# Side-chain replacements in a nanobody against a PqqD family protein

The target is a PqqD family protein from Actinomycetes.

Target sequence: MMAITTAPGVTQRMLANGHLELTCRTTNRHIECEPVAAAMWIALKQHNGDVDQAATTLSTLWETNEDDTRYDLIALAGSLCSLGMATES

Starting nanobody, numbered sequentially along the chain: EVQLVESGGGLVQPGGSLTLSCAASGFTIEYFAMAWYRQAPGKKRELVAAISLSGYTRYMDSVKGRFTISRDNAKNSVYLQMNSLRAEDTAVYYCARLFFADMNSRSWGQGTLVTVSS

All structures and binding changes described here are computed predictions, not measurements.

## Phe99 to Lys

Phe99, in the nanobody's CDR3, lies against target Ala37, Met40, Asp72, Ala75 and Leu76, and shares a backbone hydrogen bond with target Glu34. With Lys in its place, predicted engagement of the target wanes. The mutant has no reliably modelled position on the target. A charged amine probably suits this largely nonpolar patch poorly, despite the nearby aspartate.

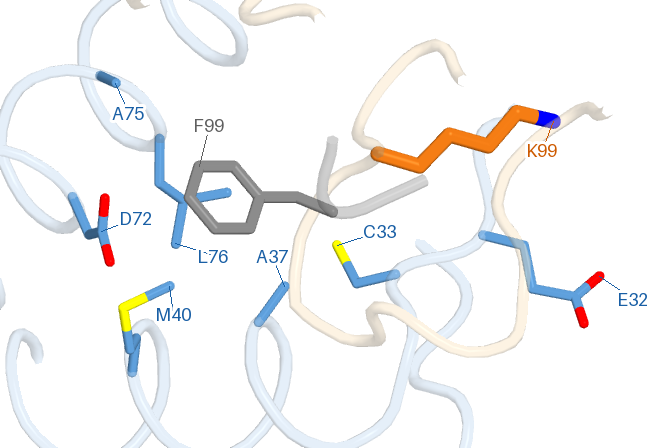
Phe99 (gray) to Lys (orange), overlaid on the parent pose, with target residues including Met40, Asp72 and Leu76 in blue. Dashes in these pictures mark polar contacts in a single prediction; the text follows the consensus of the predictions, so the two can differ.

## Arg58 to Tyr

Arg58, in CDR2, rests against target Asp68 and forms a salt bridge with target Asp72. With Tyr here, the modelled association seems to deteriorate. The new contacts are uncertain, but a neutral ring cannot supply the positive charge that presumably complements these acidic helix residues.

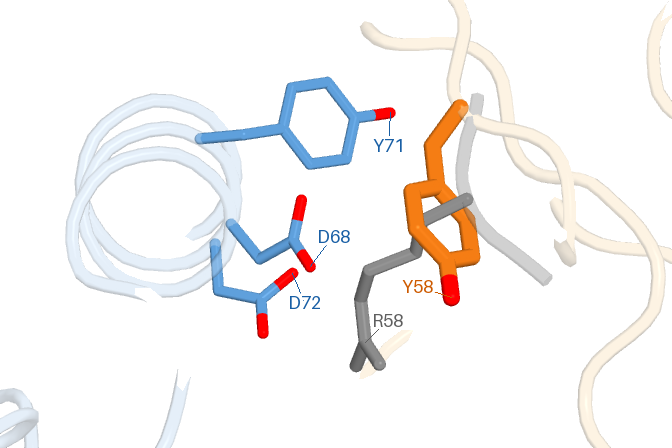
Arg58 to Tyr, with target Asp68, Tyr71 and Asp72.

## Phe99 to Leu

Leu replaces the nanobody ring that touches target Met40, Leu76 and their neighbours. This mutant is predicted to bind less strongly than the parent sequence, and no dependable complex emerges. Hydrophobicity alone appears insufficient, perhaps because a smaller, branched side chain covers less of the patch.

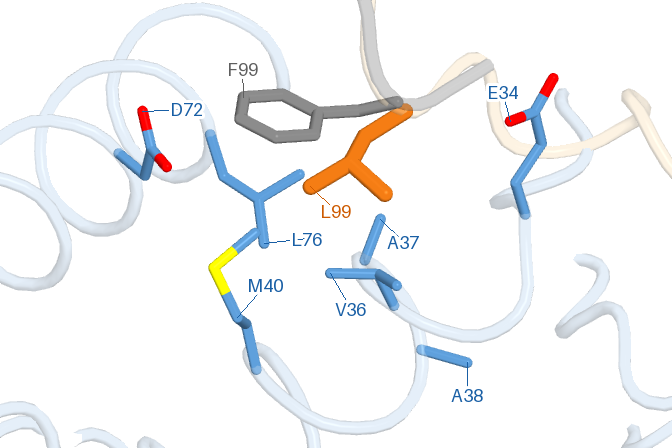
Phe99 to Leu, overlaid on the parent pose near target Ala37, Met40 and Leu76.

## Phe99 to Pro

Pro takes over the nanobody position whose backbone pairs with target Glu34. Computed engagement weakens, and the binding geometry is unresolved. Proline lacks both an aromatic ring and a backbone amide hydrogen, so packing and backbone pairing may suffer together.

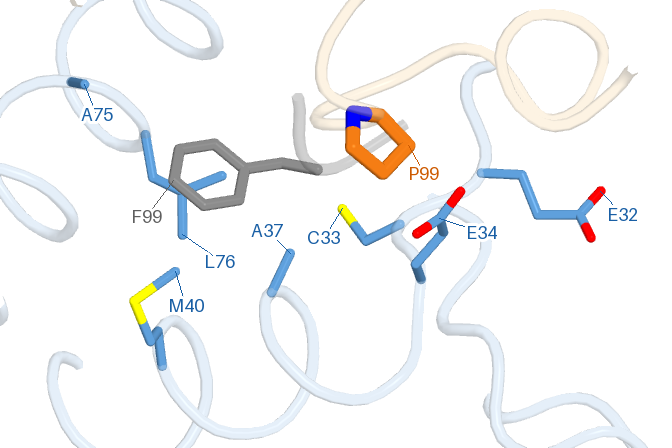
Phe99 to Pro, overlaid on the parent pose near target Glu34, Ala37 and Met40.

## Phe99 to Tyr

This replacement adds a hydroxyl to the nanobody ring lying among target Ala37, Met40 and Leu76. The predicted association deteriorates, with no trustworthy placement of the mutant. Burying the hydroxyl may be costly, or there may simply be no room for it.

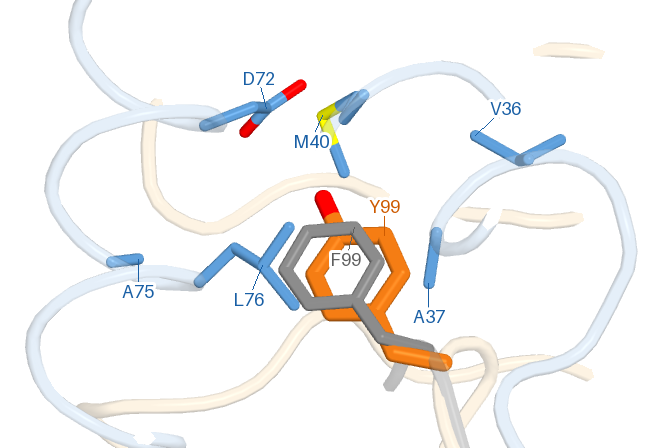
Phe99 to Tyr, with target Ala37, Met40, Asp72 and Leu76.

## Phe32 to Pro

Phe32, in CDR1, leans on target Leu83. The Pro mutant is expected to bind less strongly than the parent sequence. Its contacts cannot be assigned, but proline likely gives up a hydrophobic contact and may also distort the loop.

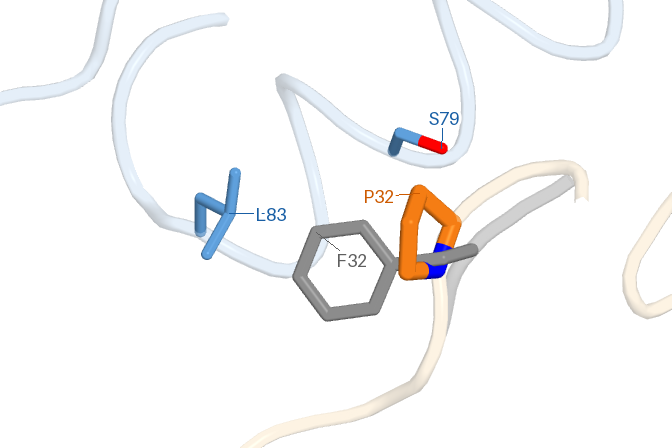
Phe32 to Pro, overlaid on the parent pose near target Ser79 and Leu83.

## Phe100 to Trp

Phe100, in CDR3, spans target strand residues Ile31 and Cys33 and target helix residues Leu76, Ser79 and Leu80. With Trp, modelled engagement declines, and no convincing bound arrangement appears. The larger indole may not fit between strand and helix.

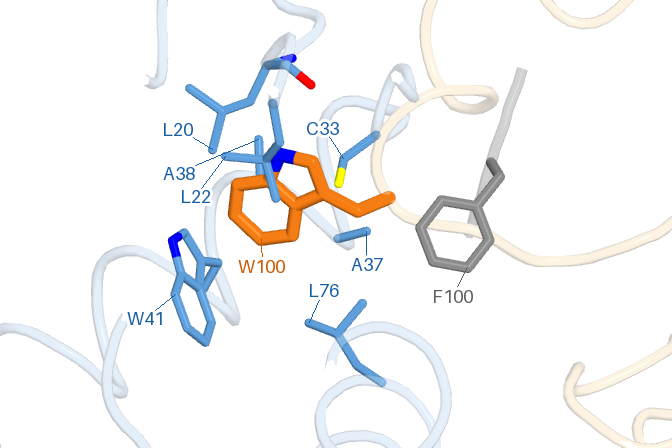
Phe100 to Trp, overlaid on the parent pose near target Cys33, Trp41 and Leu76.

## Ala101 to Tyr

Ala101, in CDR3, touches target Glu32, and their backbones share a hydrogen bond. With Tyr, the computed association seems to worsen. The mutant's placement is uncertain, but a bulky ring could keep the loop from approaching the target strand closely enough to pair.

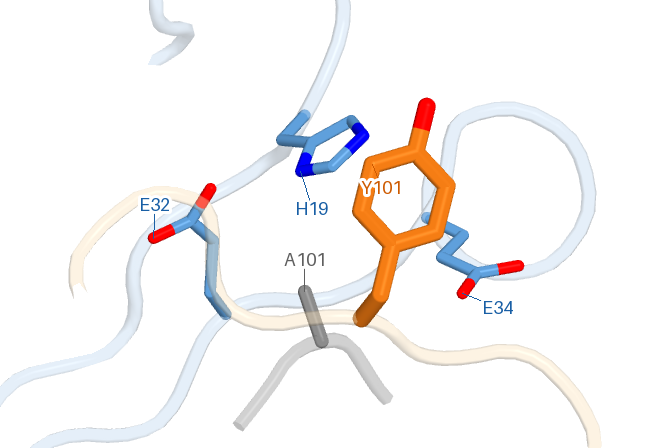
Ala101 to Tyr, overlaid on the parent pose near target His19, Glu32 and Glu34.

## Phe100 to Leu

Leu replaces the nanobody ring that reaches from target Ile31 to Leu80. By prediction, this mutant probably binds about as strongly as the parent sequence, which is retained.

Leu100 only grazes target Ile31, Glu32, Cys33, Glu34, Ser79 and Leu83. Meanwhile, the backbone hydrogen bond involving nanobody Tyr31 moves from target Ser79 to Ser82, and nanobody Phe32 takes over from Tyr31 in packing against Ser82. This adjustment in CDR1 may offset the looser fit of CDR3.

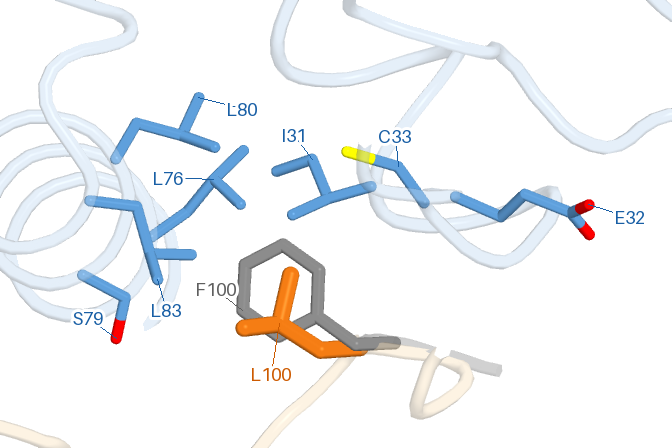
Phe100 to Leu, with target Ile31, Cys33, Ser79 and Leu83.

## Ala101 to Pro

Pro replaces the nanobody alanine that pairs with the backbone of target Glu32. Predicted engagement falls off, leaving no well-defined complex. Proline cannot donate a backbone hydrogen bond and restricts the loop's shape, and either property could upset the pairing.

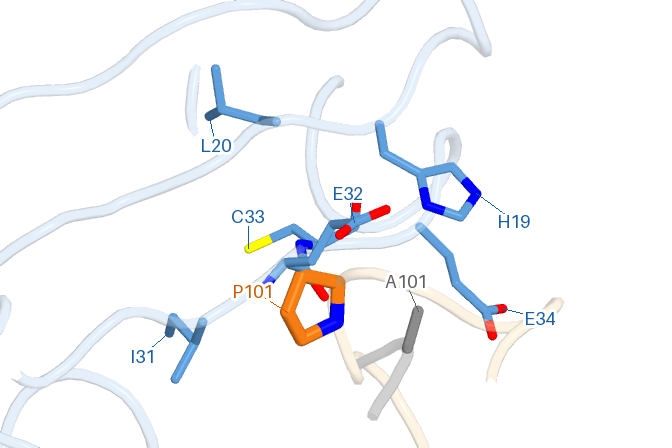
Ala101 to Pro, overlaid on the parent pose near target Ile31, Glu32 and Cys33.

## Arg58 to Leu

Leu replaces the nanobody arginine that meets target Asp68 and Asp72. The modelled association weakens, and the new contacts are undetermined. Since aromatic and aliphatic replacements both fall short, loss of the salt bridge is the likeliest shared cause.

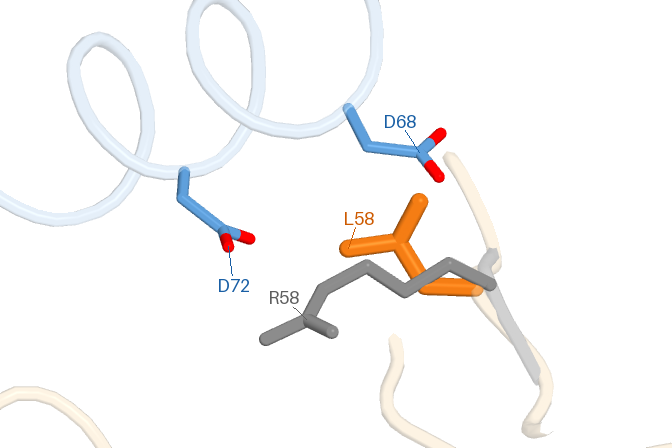
Arg58 to Leu, overlaid on the parent pose near target Asp68 and Asp72.

## Ala101 to Gly

This replacement removes the methyl group of nanobody Ala101, which sits against target Glu32. The mutant is predicted to bind more strongly, and it becomes the parent sequence. Gly101 keeps the backbone hydrogen bond to Glu32 while giving up the packing contact. Its small size and flexibility may ease pairing with the strand, consistent with the losses for Tyr and Pro.

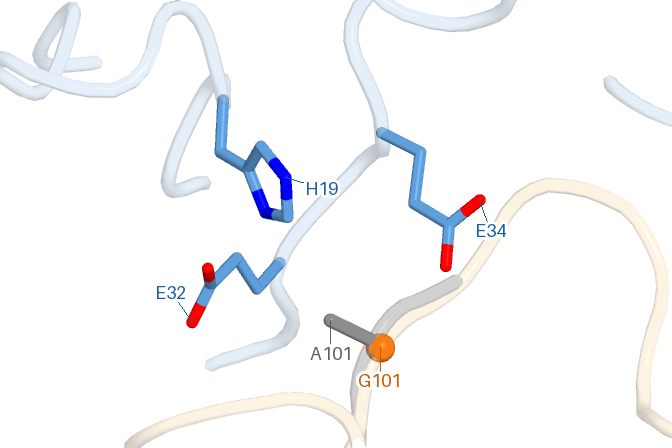
Ala101 to Gly, with target His19, Glu32 and Glu34.

## Glu30 to Ser

Glu30, in CDR1, has no persistent contact with the target. With Ser, computed engagement drops sharply relative to the new parent sequence, and the mutant cannot be placed reliably. Direct contacts do not explain the loss, although an effect on loop shape or overall charge is possible.

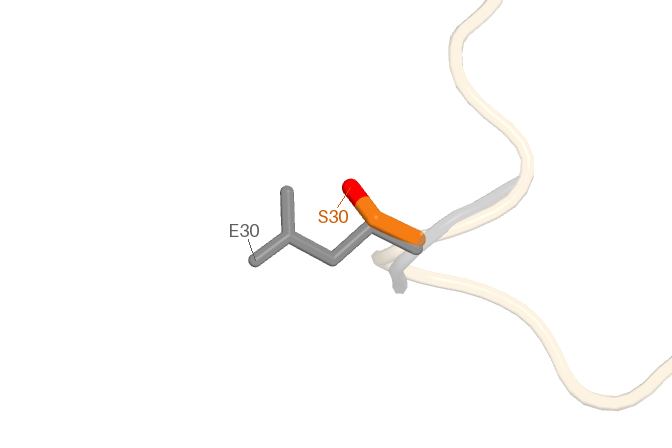
Glu30 to Ser, overlaid on the parent pose, with no target residue close enough to draw.

## Ile29 to Phe

Ile29, also in CDR1, likewise lacks a lasting target contact. With Phe, the predicted association improves greatly, and the parent sequence now carries both Phe29 and Gly101. Phe29 makes no steady contact either, so the interface offers no direct explanation. The ring might pack within the nanobody and brace the loop that presents Tyr31 and Phe32.

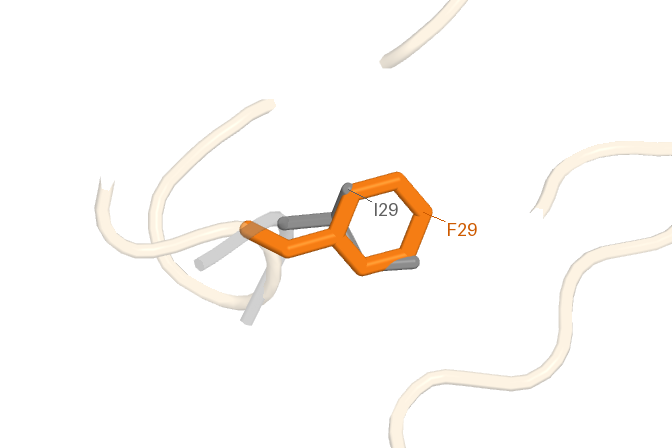
Ile29 to Phe, with no target residue close enough to draw.

## Phe100 to Ile

Ile replaces the nanobody ring lying across target Ile31, Cys33, Leu76, Ser79 and Leu80. This mutant is expected to bind far less strongly, and its bound orientation is unclear. Branching next to the backbone may fit worse than leucine's shape does, although Leu was tested in an earlier parent sequence.

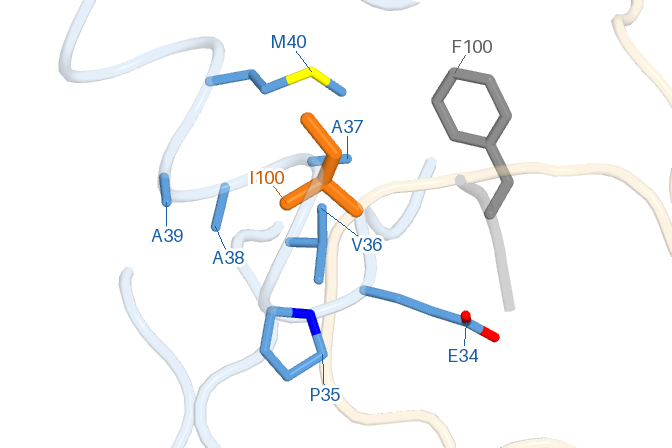
Phe100 to Ile, overlaid on the parent pose near target Glu34, Ala37 and Met40.

## Tyr56 to Arg

Tyr56, in CDR2, forms a hydrogen bond with target Asp68 and lies against target Tyr71. With Arg, modelled engagement wanes steeply, and no credible complex results. Despite the acidic surroundings, a flexible, positive side chain apparently cannot stand in for a rigid ring bearing a hydroxyl.

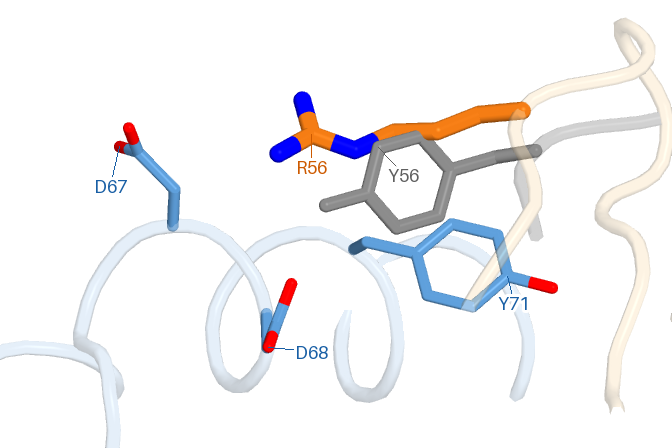
Tyr56 to Arg, with target Asp67, Asp68 and Tyr71.

## Asp102 to Tyr

Asp102, in CDR3, only brushes target Glu32. With Tyr, the computed association seems to deteriorate severely, and the mutant has no assured position. So slight a contact does not explain the loss. Aspartate may help shape the loop, or the larger ring may crowd it.

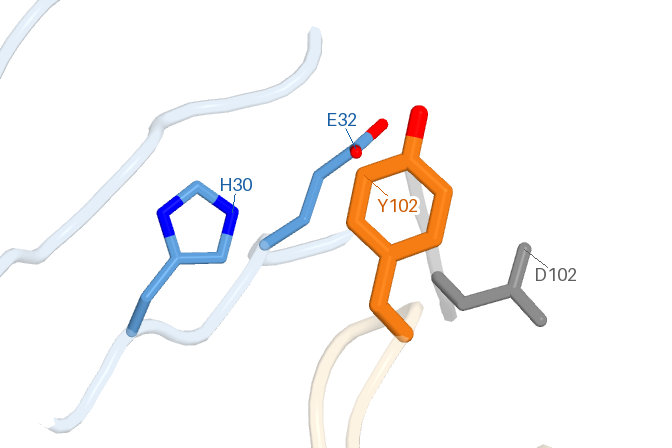
Asp102 to Tyr, with target His30 and Glu32.

## Tyr56 to Ser

Ser keeps a hydroxyl at the nanobody position that contacts target Asp68 and Tyr71, but removes the ring. The mutant is predicted to bind much less strongly. Ser56 still touches Tyr71, but the hydrogen bond to Asp68 is gone, probably because the short side chain cannot reach.

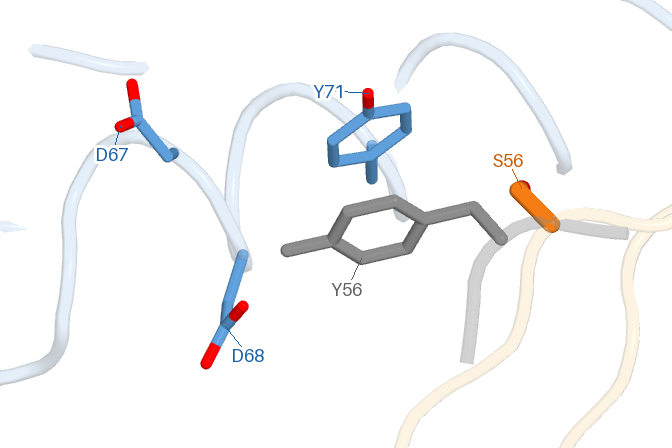
Tyr56 to Ser, with target Asp67, Asp68 and Tyr71.

## Phe100 to Met

Met replaces the nanobody ring that bridges the target's strand at Cys33 and helix at Leu76. Predicted engagement falls far below that of the parent sequence, and the new contacts remain uncertain. Although hydrophobic, flexible methionine may lack the defined shape that this site favors.

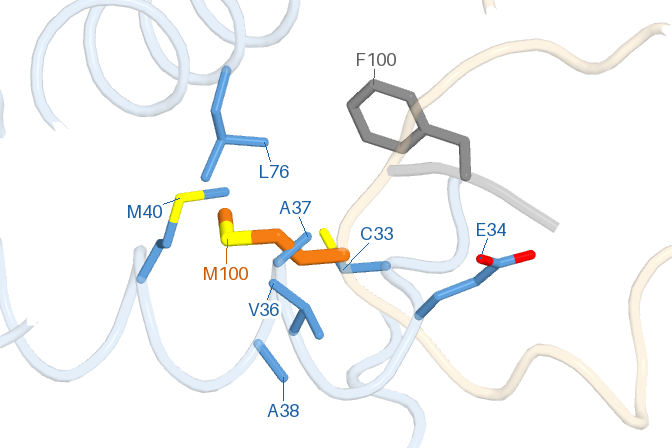
Phe100 to Met, overlaid on the parent pose near target Cys33, Met40 and Leu76.

## The design carrying Ile29 to Phe and Ala101 to Gly

The highest-ranked design combines these two replacements: EVQLVESGGGLVQPGGSLTLSCAASGFTFEYFAMAWYRQAPGKKRELVAAISLSGYTRYMDSVKGRFTISRDNAKNSVYLQMNSLRAEDTAVYYCARLFFGDMNSRSWGQGTLVTVSS

It is predicted to bind far better than the starting nanobody, although confidence in its modelled interface is only moderate. Most of the starting contacts persist. Nanobody Leu53 now also rests against target Ala75 and Gly78, while nanobody Met103 no longer shows steady packing against target His30.

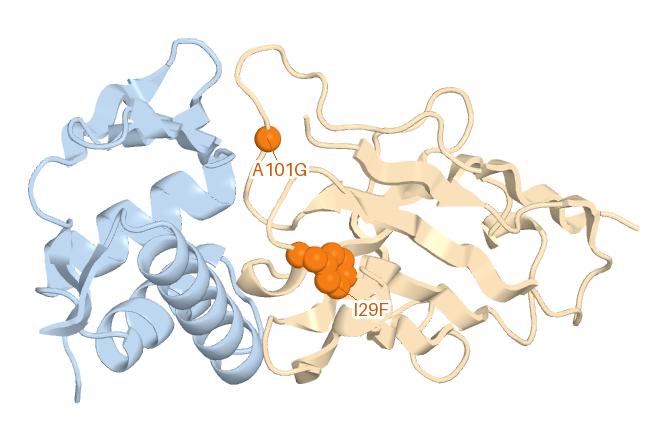
The final complex, with the target pale blue, the nanobody pale orange and the replaced positions 29 and 101 as orange spheres.

## What this target wants from a binder

The predictions favor a CDR3 that combines hydrophobic packing with backbone pairing. Binder Phe99 covers the patch around target Met40 and Leu76 and outranks every alternative tried. Binder Phe100 bridges strand and helix, where Leu is tolerated in the starting sequence but Trp, Ile and Met are disfavored. Binder positions 99 and 101 pair with the backbone of target Glu34 and Glu32, respectively. At 101, the predictions prefer Gly to Ala and disfavor Tyr and Pro.

In CDR2, they favor Tyr56, whose ring and hydroxyl meet target Tyr71 and Asp68, and a positive Arg58 opposite target Asp72. In CDR1, Tyr31 and Phe32 cover target Ser79, Ser82 and Leu83, and Phe is strongly preferred to Ile at binder position 29.

The predictions argue against proline at the contact positions tested, neutral side chains at binder position 58, and Ser or Arg at 56. They also favor keeping binder Glu30 and Asp102, since a residue with little or no target contact is not necessarily free to change.